Engineer: The target is a bacterial four helix bundle protein: MHVNKLEDLIVWQEAKKLLIDVYSLTKKFPADEKYNLVKHIKECARNIPGNIAEGFGRFHYQDSARFYRIARGSLNELKSDIYCSLDLSYIDKADFENISKQVEYVGKLLNGTVRSLNKFNTNH

The starting binder is a nanobody: EVQLVESGGGLVQAGGSLRLSCAASGFTNKFSSMYWYRQAPGKEREWVAAISSTGWISYADSVKGRFTISRDNSKNTVYLQMNSLKPEDTAVYYCNVDILGRSNGIAEYWGQGTQVTVSS

How does it sit?

Analyst: Every structure and outcome here is computed, not measured. Numbering is sequential along each chain, with no antibody scheme.

The binder lies against the target's helices. In CDR1, Phe31 rests on target Lys16 and Lys17, while Ser33 and Tyr35 hydrogen-bond to target Ser24. In CDR2, Ser52 and Thr54 hydrogen-bond to target Asp21, and Trp56 spans target Asp21, Leu25, Asp95, Asn98 and Ile99. CDR3 covers target Leu19, Tyr23 and Pro49, and framework Trp47 meets target Lys27 and Lys28.

Engineer: What is the predicted consequence of the binder mutations S52Y/L100Y?

Analyst: Decline. Tyr52 trades serine's hydrogen bond to target Asp21 for packing, and binder Thr54 and Trp56 stop packing against that aspartate, although it gains other hydrogen bonds. In CDR3, Tyr100 touches target Lys16 and Leu19 as leucine did. Disturbance around the aspartate is a plausible cause, but neither mutation is isolated.

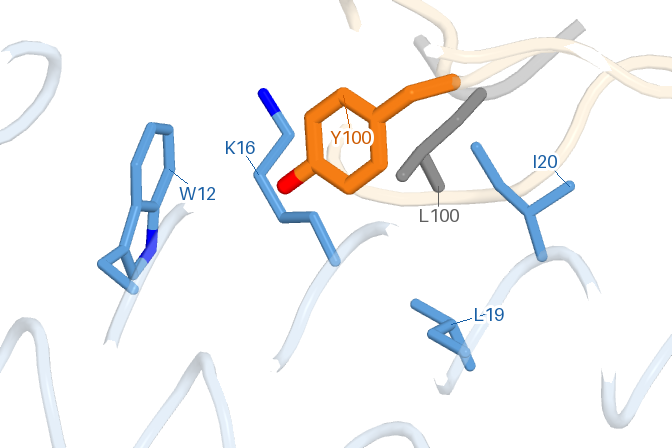
L100Y near target Lys16 and Leu19, with the old side chain gray, the new one orange and target residues blue. Here and below, any dashes link polar atoms that lie close in one sampled model; a bond that most other predictions lack is treated as absent in the text.

Engineer: Quick check on S33H/W56K: gain, loss or wash?

Analyst: A large predicted loss, with no reliable pose. Histidine may crowd the spot where Ser33 meets target Ile20 and Ser24, and lysine lacks Trp56's broad packing face.

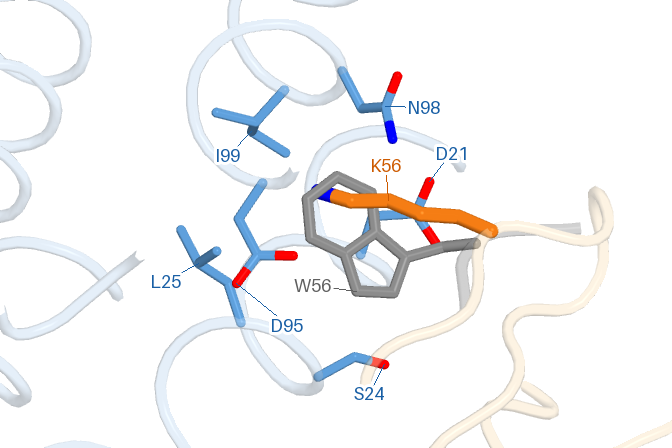
W56K laid onto the earlier pose, near target Asp21, Leu25 and Asp95.

Engineer: If S33F/N104D were the only difference from the best design so far, would binding stay the same?

Analyst: No, it is predicted to fall sharply, and the mutant cannot be placed confidently. Phenylalanine may be too bulky beside target Ile20, while aspartate adds charge where CDR3's Asn104 touched nonpolar target Pro49.

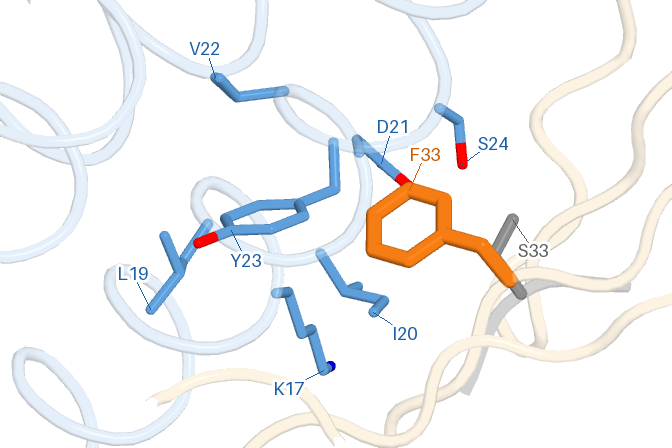
S33F laid onto the earlier pose, near target Ile20, Asp21 and Ser24.

Engineer: What is the expected outcome of W56R/I106W?

Analyst: Probably much weaker binding. No dependable pose emerges. Arginine could in principle pair with the target's aspartates, but may replace Trp56's packing poorly. Tryptophan may also not fit where CDR3's Ile106 meets target Tyr23.

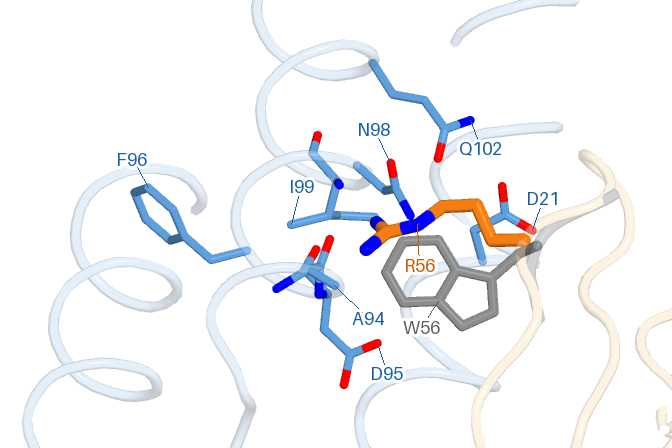
W56R laid onto the earlier pose, near target Asp21, Asp95 and Ile99.

Engineer: Briefly, what is predicted for T54I/W56Y?

Analyst: A steep decline, with the pose uncertain. Isoleucine lacks the hydroxyl that Thr54 offers target Asp21, and tyrosine brings a polar tip to the patch around target Leu25. Either could be responsible.

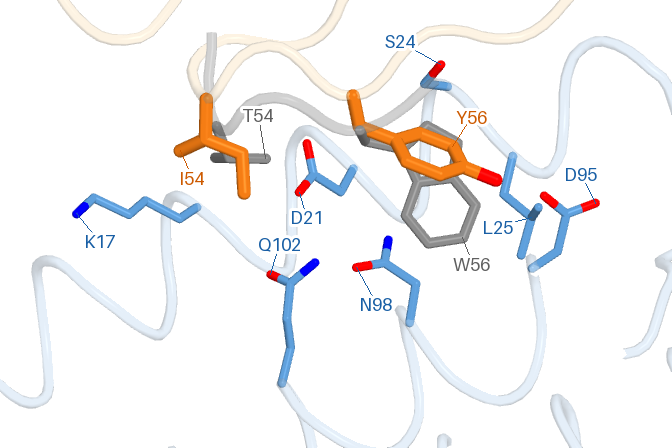
T54I/W56Y with target Lys17, Asp21, Leu25 and Asn98.

Engineer: Is T54F/S58K a gain, a loss or a wash?

Analyst: A large predicted loss, again without a trustworthy pose. Phe54 cannot hydrogen-bond to target Asp21, and lysine may be repelled by target Lys28, the partner of CDR2's Ser58. The starting design remains the best so far.

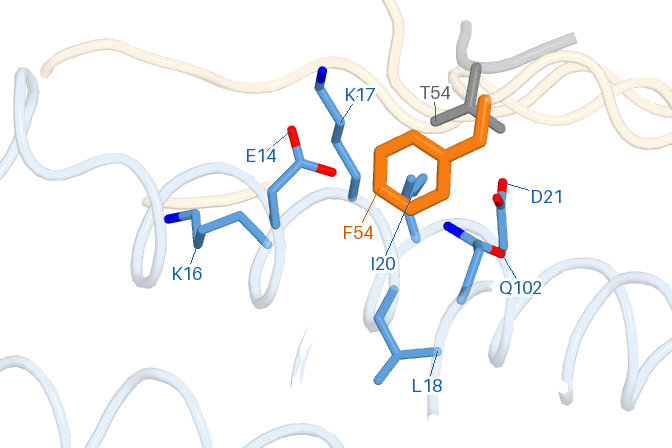
T54F laid onto the earlier pose, near target Lys17 and Asp21.

Engineer: Would binding stay the same with S33A/T54S?

Analyst: No, it is predicted to increase, and both mutations carry forward. Ala33 gives up the hydrogen bond to target Ser24 but still touches target Ile20, while Ser54 keeps the bond to target Asp21. Binder Phe31 now also reaches target Trp12 and Gln13. Smaller side chains may let the loops settle closer, though the credit cannot be divided.

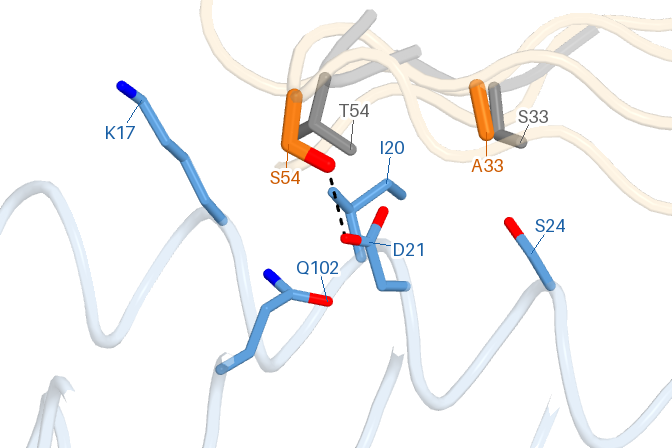
S33A/T54S with target Lys17, Ile20, Asp21 and Ser24.

Engineer: What should we expect from F31W/D98N?

Analyst: Probably unchanged binding, so neither is kept. Trp31 retains phenylalanine's contacts and adds a hydrogen bond to the backbone of target Gln13. In CDR3, Asn98 loses aspartate's salt bridge to target Lys27, which bonds to binder Tyr37 instead, and binder Ser58 loses its hydrogen bonds. The changes may cancel.

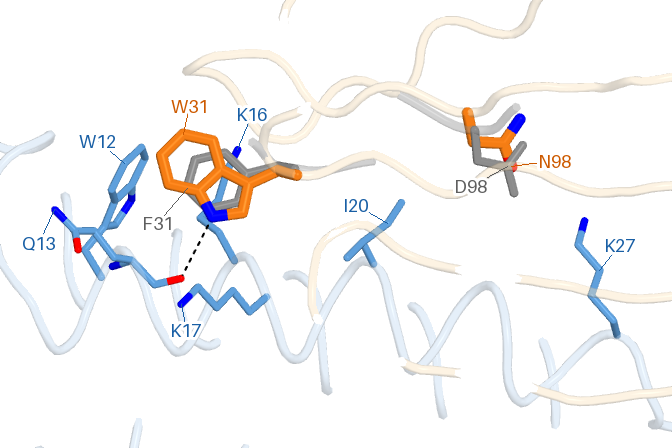
F31W/D98N with target Trp12, Gln13, Lys16 and Lys27.

Engineer: How would you sum up S54E?

Analyst: A large predicted decline. Ser54 hydrogen-bonded to target Asp21, and glutamate would put a longer, negative side chain beside that acid. Repulsion or crowding is likely, though there is no reliable pose to show it.

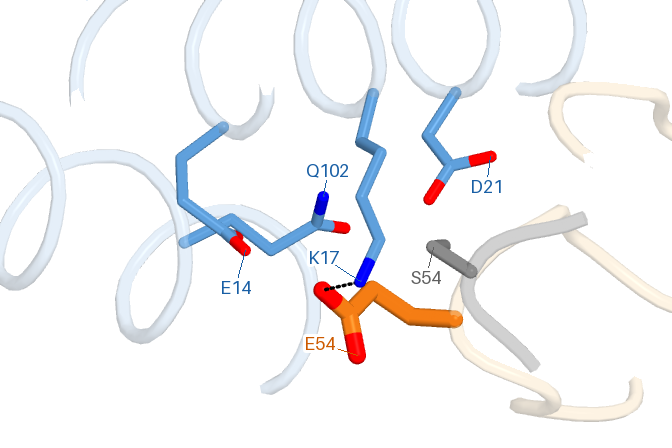
S54E with target Glu14, Lys17 and Asp21.

Engineer: And W56F: gain, loss or wash?

Analyst: A predicted gain, and it is kept. In the best design so far, Trp56 touched target Asp21, Leu25 and Asp95. Phe56 holds the first two and exchanges the last for target Ser24 and Asn98. A compact, wholly nonpolar ring seems to fit better between these helices.

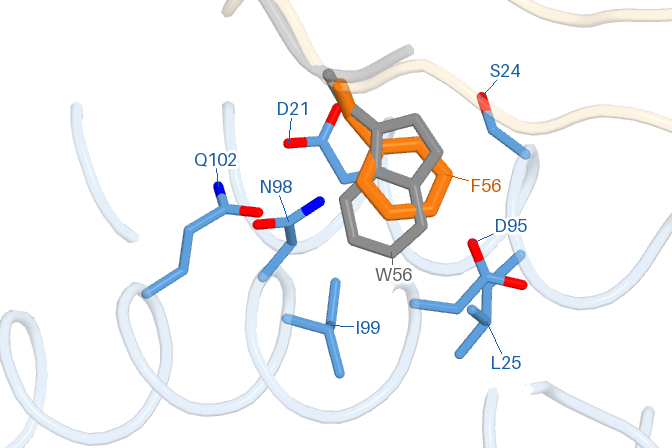
W56F with target Asp21, Ser24, Leu25 and Asn98.

Engineer: With S58Y as the only difference, would binding hold steady?

Analyst: No, it is predicted to decrease. Tyr58 replaces the hydrogen bond to target Lys28 with packing against target Ser24, Leu25, Lys28 and Asp95. However, binder Phe56 loses target Ser24 and Leu25, suggesting that the rings compete for space.

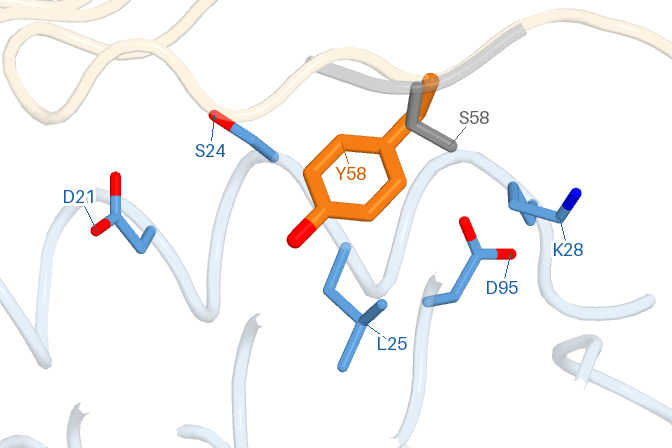
S58Y with target Ser24, Leu25, Lys28 and Asp95.

Engineer: What is the expected outcome of S58I/N104L?

Analyst: Probably improved binding, making this the best design so far. Ile58 covers the same residues as tyrosine did, yet binder Phe56 keeps its contacts and adds target Ile99. Leu104 packs against target Lys16, Arg46 and Pro49, giving up asparagine's hydrogen bond to that lysine. A salt bridge forms between binder Asp61 and target Lys28, while binder Asp98 loses its bridge to target Lys27. Better nonpolar packing at either position could explain the gain.

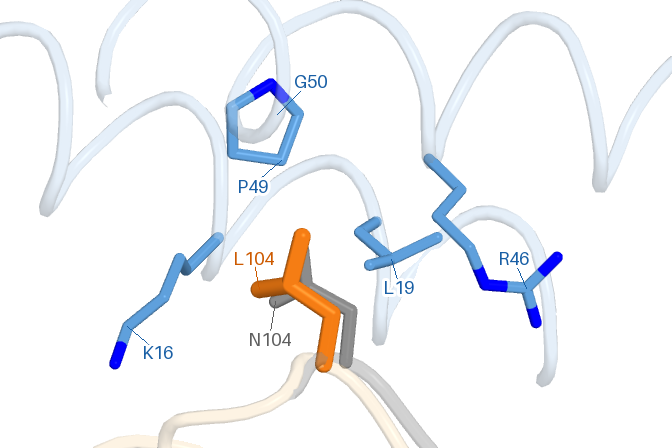
N104L with target Lys16, Arg46 and Pro49.

Engineer: What is the predicted effect of L100W?

Analyst: None. Leu100 touched target Lys16 and Leu19, whereas Trp100 spreads over target Leu19, Ile20 and Tyr23, its backbone bonding to the lysine. The contacts don't explain why this brings no benefit, and leucine stays.

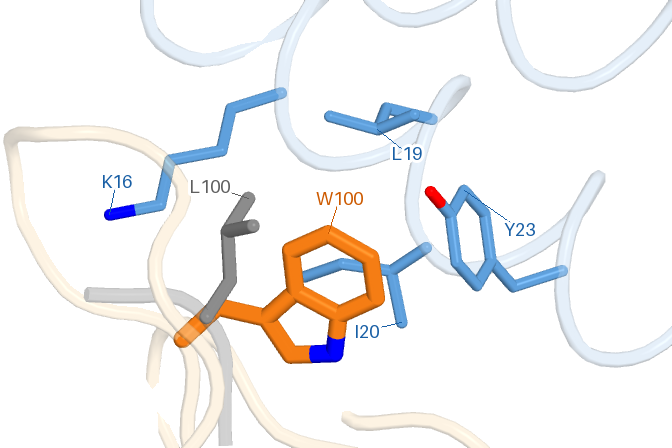
L100W with target Lys16, Leu19, Ile20 and Tyr23.

Engineer: Gain, loss or wash for Y35E/I58N?

Analyst: A predicted loss. Glu35 forms a salt bridge with target Lys27 but gives up tyrosine's packing and its hydrogen bond to target Ser24. Asn58 hydrogen-bonds to target Lys28 and the backbone of target Ser24, but leaves target Leu25 and Asp95. Binder Asp98 regains its salt bridge as Asp61 loses its own. Polar groups must shed water to pair, so the new bonds may not repay the lost packing.

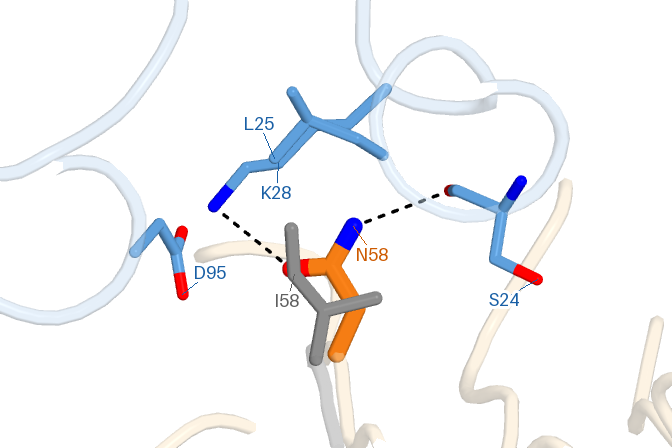
I58N with target Ser24, Leu25, Lys28 and Asp95.

Engineer: Would K30W/F31Y leave binding the same?

Analyst: Yes, it is predicted to stay about level, and neither is kept. In CDR1, Lys30 only grazed target Gln13, and Trp30 finds no lasting contact. Tyr31 lies on target Gln13, Lys16 and Lys17 just as phenylalanine did.

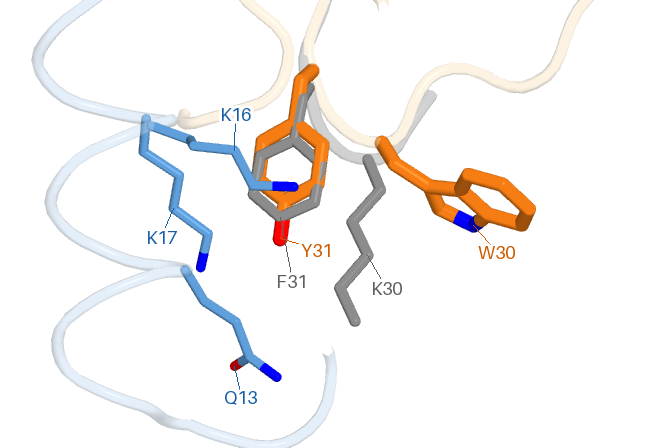
K30W/F31Y with target Gln13, Lys16 and Lys17.

Engineer: Which design comes out best overall?

Analyst: The one carrying S33A/T54S/W56F/S58I/N104L, with a confidently modelled interface and far better predicted binding than the start: EVQLVESGGGLVQAGGSLRLSCAASGFTNKFSAMYWYRQAPGKEREWVAAISSSGFIIYADSVKGRFTISRDNSKNTVYLQMNSLKPEDTAVYYCNVDILGRSLGIAEYWGQGTQVTVSS

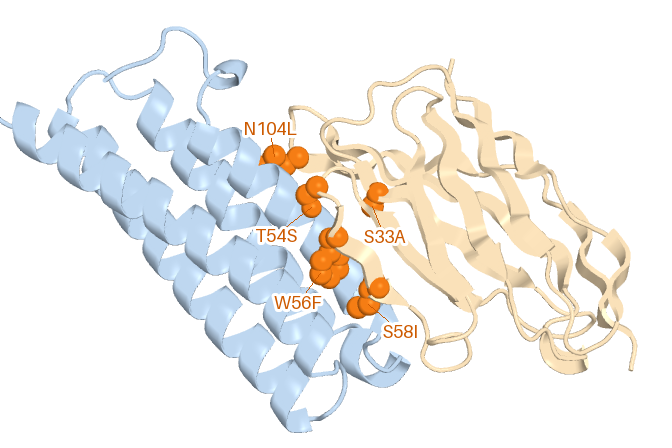
The final complex, with the target pale blue, the binder pale orange and the mutated side chains as orange spheres.

Engineer: What does this target want from a binder?

Analyst: The predictions favor small hydroxyl side chains at binder positions 52 and 54 to bond with target Asp21, and a small residue at 33 against target Ile20. Around target Leu25 they favor moderate nonpolar bulk, with phenylalanine at binder 56, the only gain isolated by a single mutation, beside isoleucine at 58. An aromatic ring at binder 31, along with Tyr35 and Trp47, lies against the target's lysines, while binder Leu100, Leu104 and Ile106 cover target Leu19, Pro49 and Tyr23.

The predictions disfavor glutamate at binder 54 and tyrosine at 58 beside Phe56. Paired mutations also argue, less directly, against bulk at 33 or 52, positive charge at 56 or 58, and trading packing for polar bonds at 35 and 58. Larger side chains at 30, 31 and 100 bring no evident predicted benefit.